Scientist: The target is a glyoxalase from Bacteroidota.

Target sequence: MNDRPNDLLRIRPEIKKTKQFDSMSTEERFQNETLRPILKLQNPLLIAVFQRYIEMRKDVFFGLSVTKKLEYIEAALIKDQKFNNTIKGMVVGHFTISEYNAYTTNASALNKRIMTMVVKRIKDQVHLFEKSEKQAVISA

Starting binder: MEEEEEEISEFDLEEEFDDFEEALDRYIRYVLRKLDKYLESGGSSPPGEKELKRAFELFIAFLERNPAKLVIFLLKLFFN

Co-folded model of the target and the binder:
């Protein structure tokens, strides 16, 4: 028996209860009730995917200053369309059908919101992206 | 291109606060790990000192990108 919608909702991490405001837009509501829980769930995979992305590009990222690392992150997620689409797929793939239907009514704006949230999340975790000893041996 | 000057609403600040606390916790743990390794070397290891310095630089950059959230976090500690 496939219970996909309940299974997807059950695995999402609990978000600290915040007051809902009557003036919250539909987009803000979707962000808070759907996107944030999914991004928290996907966080370890987002880290692993970005780590591989930078390792496959000759390790240029690791030698950059902090400022240049932050610029690199934004360029990779926003300007590399294939990677951008991969990241969006990792988020959209966790939508229930009901959430997907809601998403499609405002997909262009919500796609921009998704990527803005991912960029900030990766930037705020930039310290996690270190050249691993195991990875260095493998790529040598 | 101007990154759209986002008007930061109280709703946006409140909703993003949990992510800030998680990131802050990760940064603190990261810095403490590097400090512990540095101290295990007796504080005289140039690679350990370099790694600790870099960890502090990353932490400071994180704080500099999130000044309003840091203030809100500190206010919550003070008023709670």
């Amino acid at each position: 028996m496939n219970d996909r919608p309940n299974d997807l909702l059950r695995i999402r991490p609990e978000i600290k209860k915040t007051k809902q405001f009557d003036s919250m837009s539909t987009e803000e509501r979707f962000q808070n009730e759907t996107l944030r829980p999914i991004l928290k769930l996907q966080n370890p995979l987002l880290i692993a995917v970005f780590q591989r992305y930078i390792e496959m590009r000759k390790d240029v990222f690791f030698g950059l200053s902090v400022t240049k690392k932050l610029e690199y992150i934004e360029a990779a997620l926003i300007k590399d369309q294939k990677f951008n689409n991969t990241i969006k797929g990792m988020v959209v793939g966790h939508f229930t059908i009901s959430e997907y239907n809601a998403y499609t009514t405002n997909a262009s704006a919500l796609n921009k919101r998704i990527m803005t949230m991912v960029v900030k999340r990766i930037k705020d975790q930039v310290h996690l992206f270190e050249k691993s000893e195991k990875q260095a041996v493998i790529s040598a | 291109m101007e990154e759209e000057e986002e008007e930061i609403s109280e709703f946006d600040l409140e909703e993003e606060f949990d992510d800030f606390e998680e990131a802050l916790d990760r940064y603190i743990r990261y810095v403490l790990r590097k400090l512990d390794k540095y101290l295990e070397s007796g504080g005289s290891s140039p690679p350990g000192e370099k790694e600790l310095k870099r960890a502090f630089e990353l932490f400071i950059a994180f704080l500099e990108r999130n000044p309003a959230k840091l203030v809100i976090f500190l206010l919550k500690l003070f008023f709670n």

All structures and binding effects here are computed rather than measured, so they may be mistaken.

How would the binder swaps E16R and E22A in helix 1, with R65E in helix 2, change the interaction with the target?

Colleague: They are predicted to weaken it. Two charges are reversed and another is removed, but neither design has a reliable placement on the target, so contacts cannot explain the loss. The starting binder remains the template, the design each new variant is built on.

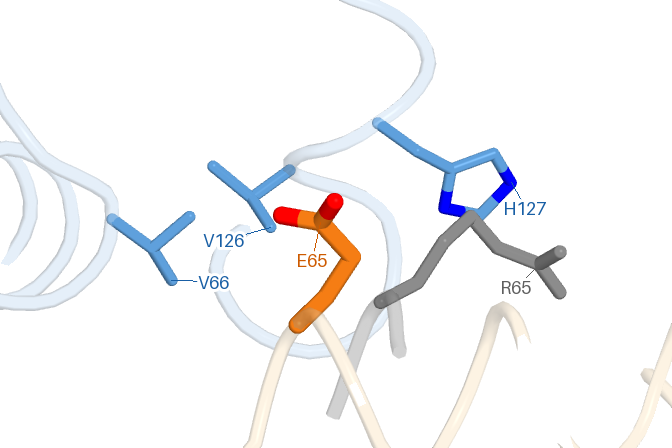
R65E near target V66, V126 and H127, with the old binder overlaid on the new pose, the old side chain gray, the new one orange and target residues blue. Throughout, dashed lines are the polar contacts of just the one model drawn; some don't hold up in repeat predictions, and the text doesn't count them.

Scientist: True or false: with E3Q in the opening loop and F62M in helix 2, the binder no longer binds as well as the template.

Colleague: True, it is predicted to bind less well. An acid becomes an amide and an aromatic ring becomes a flexible chain. With the pose still uncertain, neither swap can be singled out, and both are dropped.

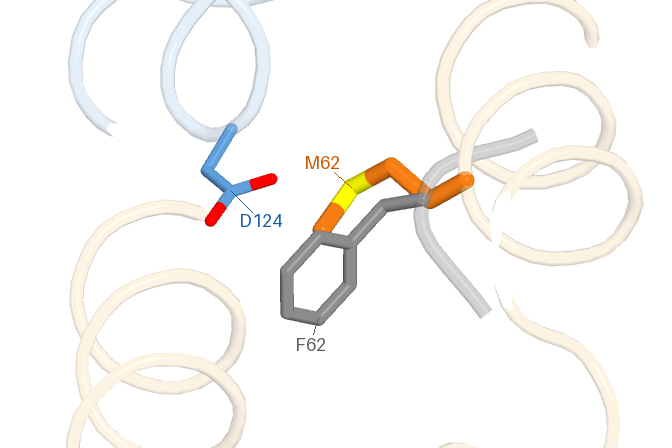
F62M beside target D124.

Scientist: Do F11L and K34R, both in helix 1, raise, lower or preserve binding?

Colleague: They roughly preserve predicted binding. Both are conservative, keeping position 11 hydrophobic and position 34 positive. No dependable pose emerges, and the template stays.

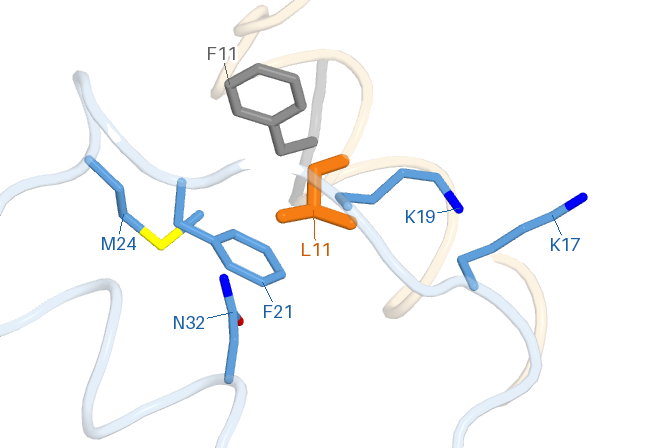
F11L with target K17, K19, F21, M24 and N32, the old binder overlaid on the new pose.

Scientist: Does binding survive R26Y in helix 1 and K69N in helix 3 intact?

Colleague: No, it weakens in the prediction. Two positive side chains give way to a bulky aromatic and a short amide, but there are no trustworthy contacts to interpret. Neither swap is kept.

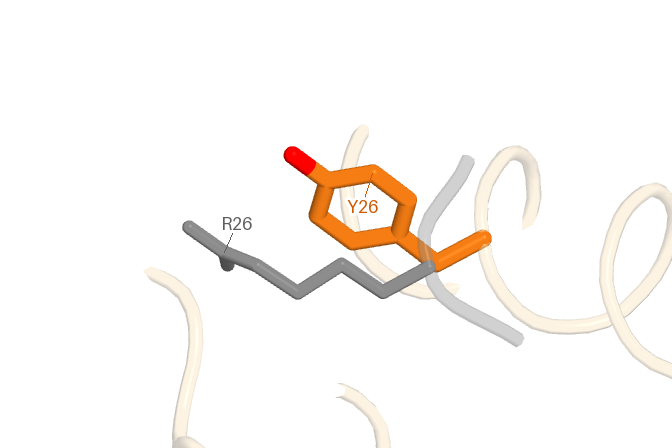
R26Y, with the old binder overlaid on the new pose and no target residue near enough to draw.

Scientist: What would E14K and E15V in helix 1, together with F62V, do to the interaction?

Colleague: They would be expected to weaken it. Helix 1 loses acidic groups, and valine is generally a poor helix former. Either might matter, but the placement is too uncertain to tell. The template is unchanged.

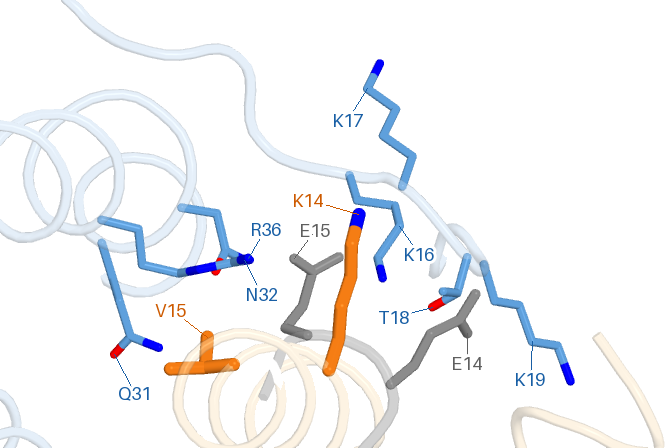
E15V and E14K among target residues including K16, K17, N32 and R36.

Scientist: True or false: with E14N and F62Y, the binder falls short of the template.

Colleague: True, its computed binding is weaker. Binder position 14 loses its charge and the ring at 62 gains a hydroxyl. Without a settled pose the cause stays open, and the swaps are discarded.

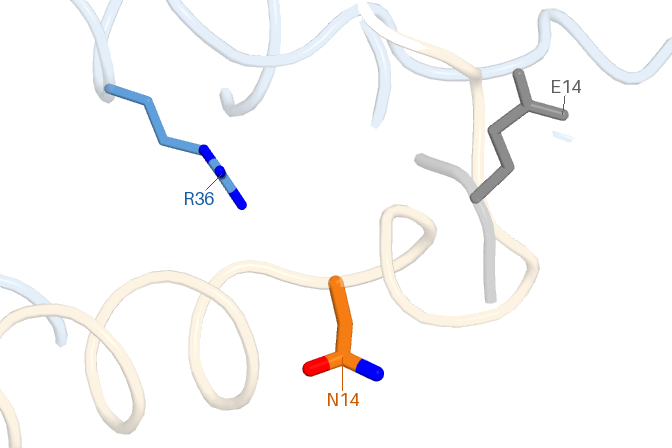
E14N near target R36, with the old binder superimposed on the new pose.

Scientist: Tell me whether E4N in the opening loop and A23L in helix 1 raise, lower or preserve binding.

Colleague: They raise predicted binding, and the binder now takes a well-defined pose. Its L23 rests against target D124 and Q125, while its N4 makes no lasting contact. The larger leucine may supply packing surface that alanine lacks, though the swaps arrive together and neither can take the credit alone. This variant becomes the template.

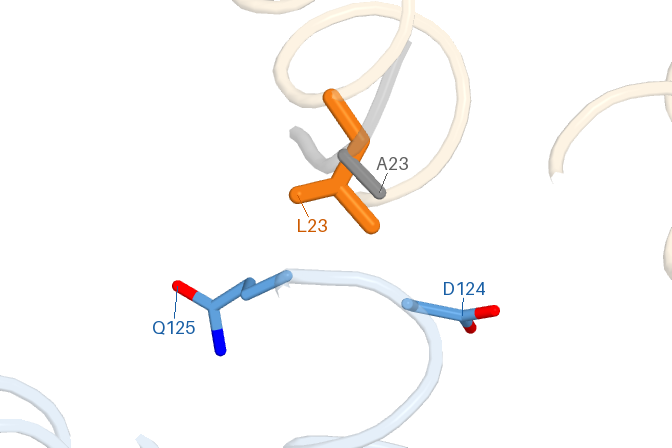
A23L beside target D124 and Q125.

Scientist: Does binding hold up under N4W in the loop and Y27N in helix 1?

Colleague: Yes, it is predicted to stay about level. Binder W4 finds packing against target R113 and T116. Like the tyrosine, binder N27 hydrogen-bonds to target H127 and the D124 backbone, but it gives up the ring's packing on both. Elsewhere, binder F11 trades target E28 for F21, and binder E22 gains a salt bridge to target K40. Gains and losses may cancel. The template stays.

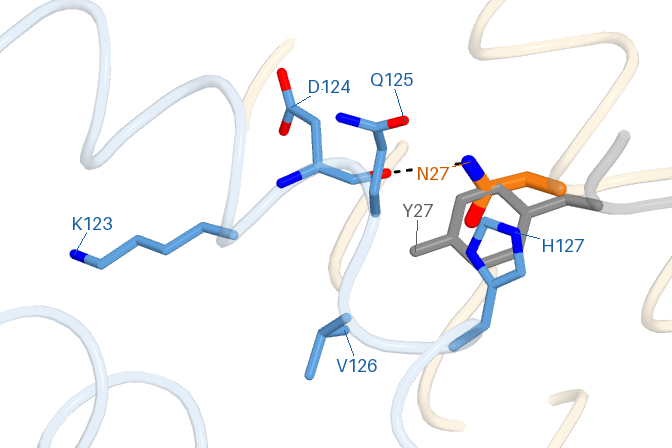
Y27N beside the target stretch from K123 to H127.

Scientist: How would Y30V and K34R in helix 1 change the interaction?

Colleague: They would weaken it, according to the prediction, and the pose becomes uncertain again. In the template, binder Y30 lies against target H127 and E130 and hydrogen-bonds to the latter, which also forms a salt bridge with binder K34. Valine has neither tyrosine's reach nor its hydroxyl, whereas arginine keeps lysine's charge. That makes Y30V the likelier cause, though it is not isolated. Neither swap is carried forward.

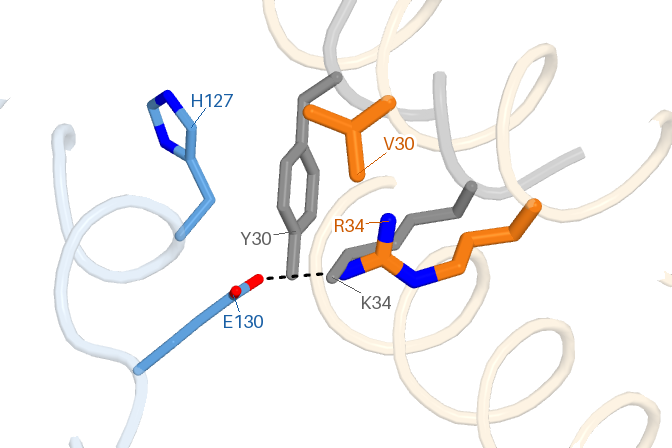
Y30V and K34R with target H127 and E130.

Scientist: True or false: with E10P and Y27H in helix 1 and K69V in helix 3, the binder binds less well than the template.

Colleague: False, it is predicted to bind better. Binder P10 packs against target F21, where the glutamate had no stable partner. Binder H27 keeps the hydrogen bond to the target D124 backbone and the packing against target H127, though not tyrosine's other contacts. Binder V69 makes no steady contact, but the swap removes a positive charge close to target K120. Added packing and reduced repulsion could both contribute. All three swaps enter the template.

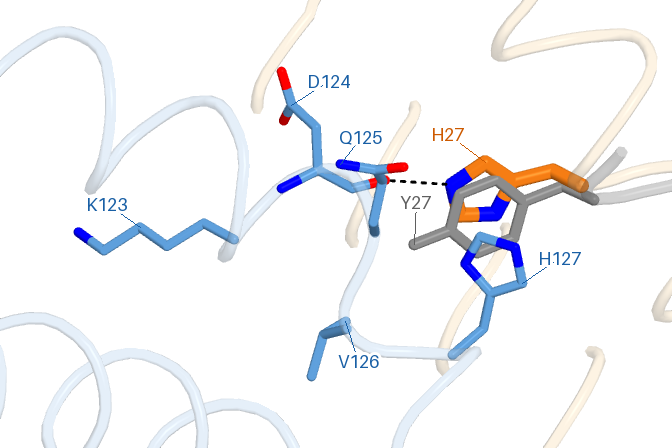
Y27H with target K123, D124, Q125, V126 and H127.

Scientist: Does E14Q in helix 1 raise, lower or preserve binding?

Colleague: It lowers predicted binding. Binder E14 only grazes target K17, while Q14 hydrogen-bonds to it and packs against it, so the contacts don't explain the drop. Perhaps a negative charge is useful near this basic part of the target even without a salt bridge. That would fit the earlier variants containing E14K and E14N. The glutamate stays.

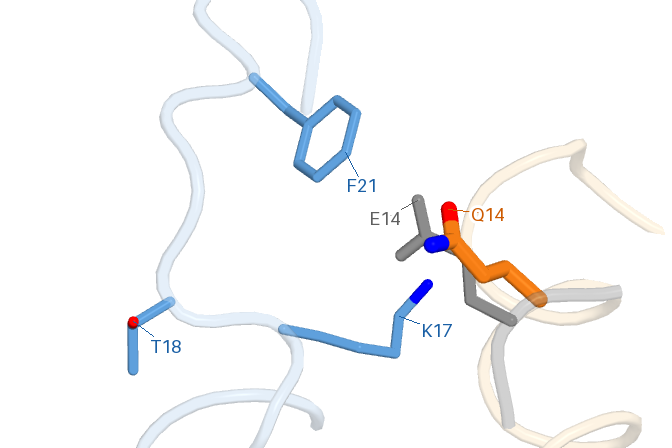
E14Q near target K17, T18 and F21.

Scientist: Does binding come through R26S in helix 1 intact?

Colleague: Yes, and it is predicted to improve greatly. Binder R26 only brushes target H127, whereas S26 hydrogen-bonds to it. Binder D18 also gains a salt bridge to target K40. A small polar side chain may let the helix settle better than a long, charged one, which is consistent with the earlier loss when bulky tyrosine came in alongside K69N. R26S joins the template.

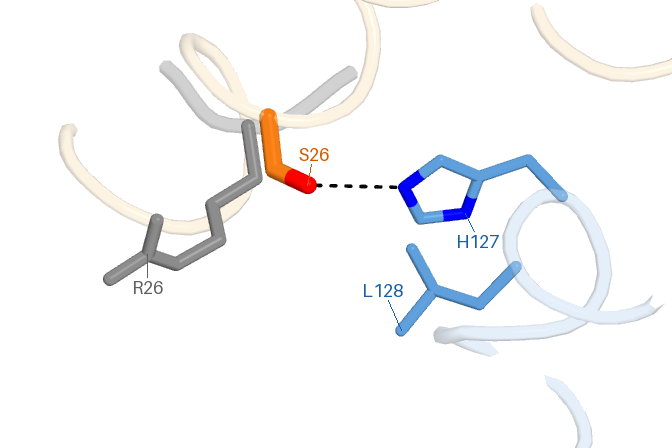
R26S beside target H127 and L128.

Scientist: How would E16I in helix 1 affect the interaction?

Colleague: It likely wouldn't change it, going by the prediction. Binder E16 loses its salt bridge to target R36, the isoleucine finds no regular partner, and the pose shifts. That bridge seems dispensable, or the shift makes up for it. The template keeps E16.

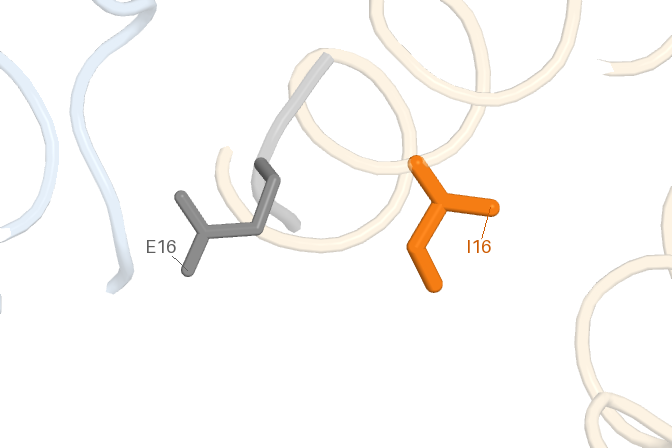
E16I, with the old binder superimposed on the new pose and no target residue within drawing range.

Scientist: True or false: D19E in helix 1 and E57Q in helix 2 leave binding weaker than the template's.

Colleague: False, modelled binding is about the same. The longer binder E19 reaches target R121 for a salt bridge, where D19 had no steady contact. However, the pose moves and binder D18 loses its bridge to target K40, so this may be an even trade. Binder position 57 just skims target V66 either way. Neither swap is adopted.

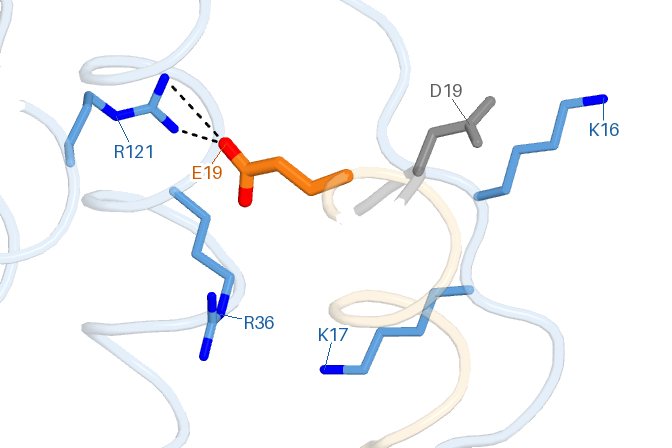
D19E among target K16, K17, R36 and R121.

Scientist: Tell me whether L23N in helix 1 and R54L in helix 2 raise, lower or preserve binding.

Colleague: They raise it in the prediction, although both positions end up with lighter contacts. Binder N23 only grazes target D124 and Q125, where leucine packed. Binder R54 hydrogen-bonds to the target backbone at F62 and L64, but sits near the positive target K69. Leucine gives up those bonds and that repulsion, lightly touching target V66 and K69.

Elsewhere, binder F11 gains packing with target F21 and binder E15 with target N32, while binder D18 loses its bridge to target K40. Relief of repulsion is a plausible reason for the gain, but the swaps cannot be separated. Both go into the template.

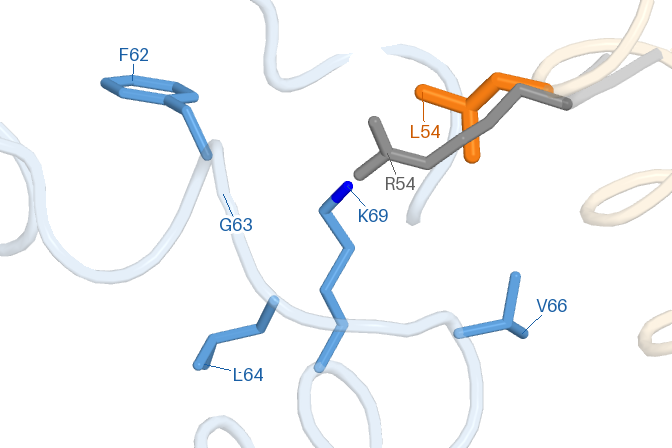
R54L with target F62, G63, L64, V66 and K69.

Scientist: Does binding survive F62R in the binder's helix 2 intact?

Colleague: No, predicted binding weakens sharply. Like phenylalanine, the arginine packs against target D124, and it adds a hydrogen bond to that residue's backbone. Binder E16 also gains a bridge to target K120. But binder F11, E15 and E22 lose their contacts with target M24, N32 and K40, respectively. The phenyl ring may help seat the whole binder, which a new local bond cannot replace. The template retains F62.

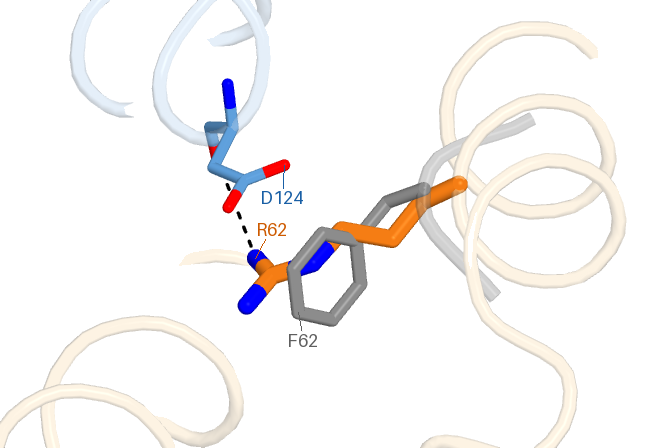
F62R beside target D124.

Scientist: What would P10A and F11L in helix 1, plus F62T, do to the interaction?

Colleague: They are expected to weaken it. Binder P10 has no steady contact in this template, and alanine gains none. Binder L11 still packs against target F21 and M24 but exchanges target N32 for K19. Binder T62 only skims target K123, D124 and V126, instead of packing against D124. The loss of either aromatic ring could be responsible. The template stands.

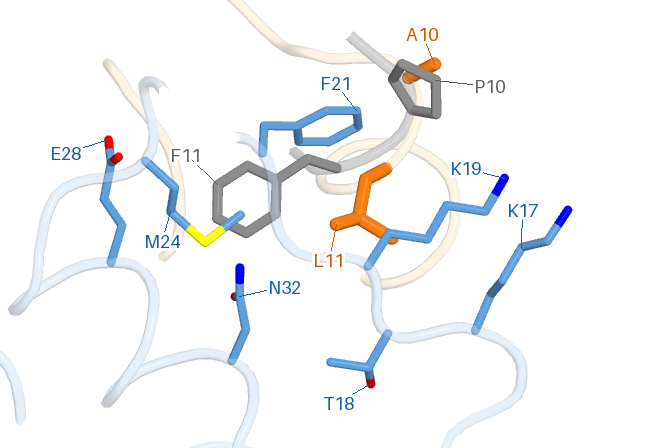
F11L and P10A near target residues including K19, F21, M24 and N32.

Scientist: True or false: with F11L and F62E, the binder no longer matches the template.

Colleague: True, it is predicted to bind far less well. Binder L11 keeps target M24 and N32 but loses F21, and binder E62 puts a negative charge next to target D124. Binder E15 loses its packing with target N32, while binder R65 loses both its packing with target L70 and its hydrogen bond to the target K123 backbone. Repulsion probably contributes, but arginine at 62 also fares badly, so losing the hydrophobic ring may be the shared problem. Both swaps are dropped.

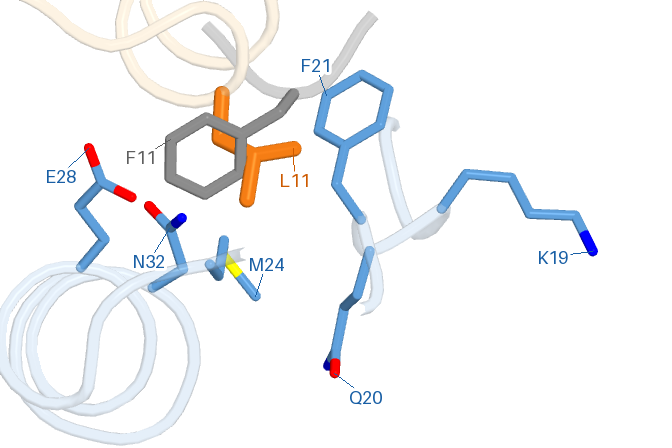
F11L among target residues including F21, M24, E28 and N32.

Scientist: Does A61R in helix 2 raise, lower or preserve binding?

Colleague: It roughly preserves computed binding. Binder A61 scarcely reaches target V66, whereas R61 packs against it and hydrogen-bonds to target T67. Binder D18 and D19 gain bridges to target K40, and binder E57 gains packing with target V66. The contacts don't explain why this brings no benefit. The template keeps A61.

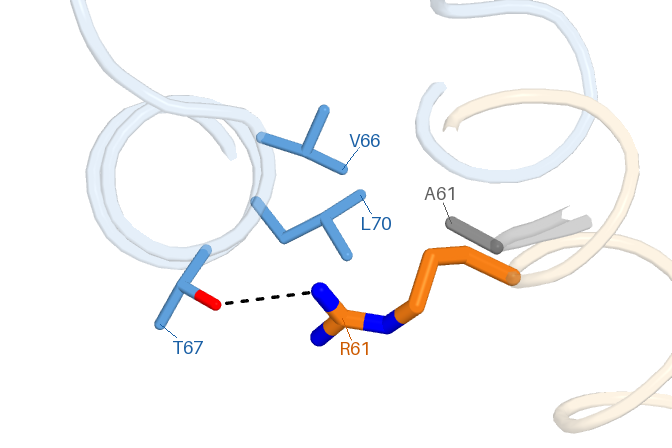
A61R with target V66, T67 and L70.

Scientist: Which design comes out best overall?

Colleague: The current template, which differs from the start by E4N, E10P, A23N, R26S, Y27H, R54L and K69V. It has a confidently modelled interface and is predicted to bind far better than the starting binder.

Its sequence: MEENEEEISPFDLEEEFDDFEENLDSHIRYVLRKLDKYLESGGSSPPGEKELKLAFELFIAFLERNPAVLVIFLLKLFFN

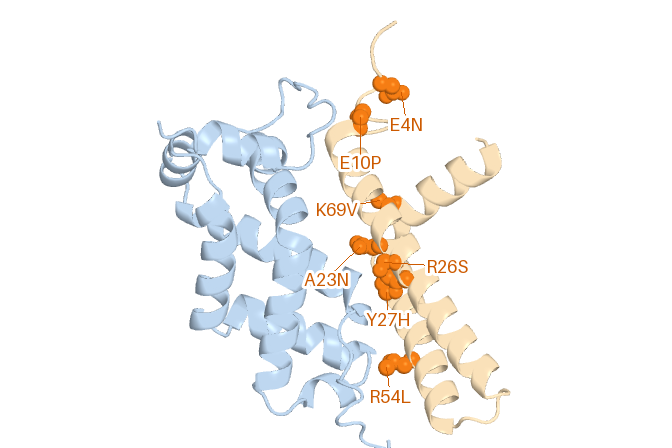
The whole final complex, with the target pale blue, the binder pale orange and side chains that differ from the start shown as orange spheres.

Scientist: What does this target want from a binder?

Colleague: The predictions favor helices 1 and 2 meeting around the target's K120 to E130 stretch. On helix 1, they favor a small polar residue at 26, where serine hydrogen-bonds to target H127 and gives the clearest gain from a single swap. Binder H27 bonds to target H127 and the D124 backbone, binder Y30 offers a ring to target H127 and a hydroxyl to E130, and the positive binder K34 pairs with that same glutamate.

Earlier in that helix, the favored design sets acids against target bases: binder E15 with R36, D19 with R36 and R121, and E22 with K40. Binder E14 is also worth keeping acidic, and the aromatic binder F11 covers target F21, M24 and N32.

On helix 2, the hydrophobic binder L58 fits against target V66, V126 and H127, and phenylalanine is preferred at 62, against target D124. Binder R65 packs against target L70 and K123 and forms a salt bridge with D124, while the amide of binder N66, in the following loop, hydrogen-bonds to target K120 and D124.

The predictions argue against either charge at binder position 62, bulky residues at 26, and changing Y30 and K34 together. More tentatively, they disfavor positive charges at binder positions 54 and 69, near target lysines. They also give no reason to add contacts for their own sake, since a new local bond can come with losses elsewhere along the interface.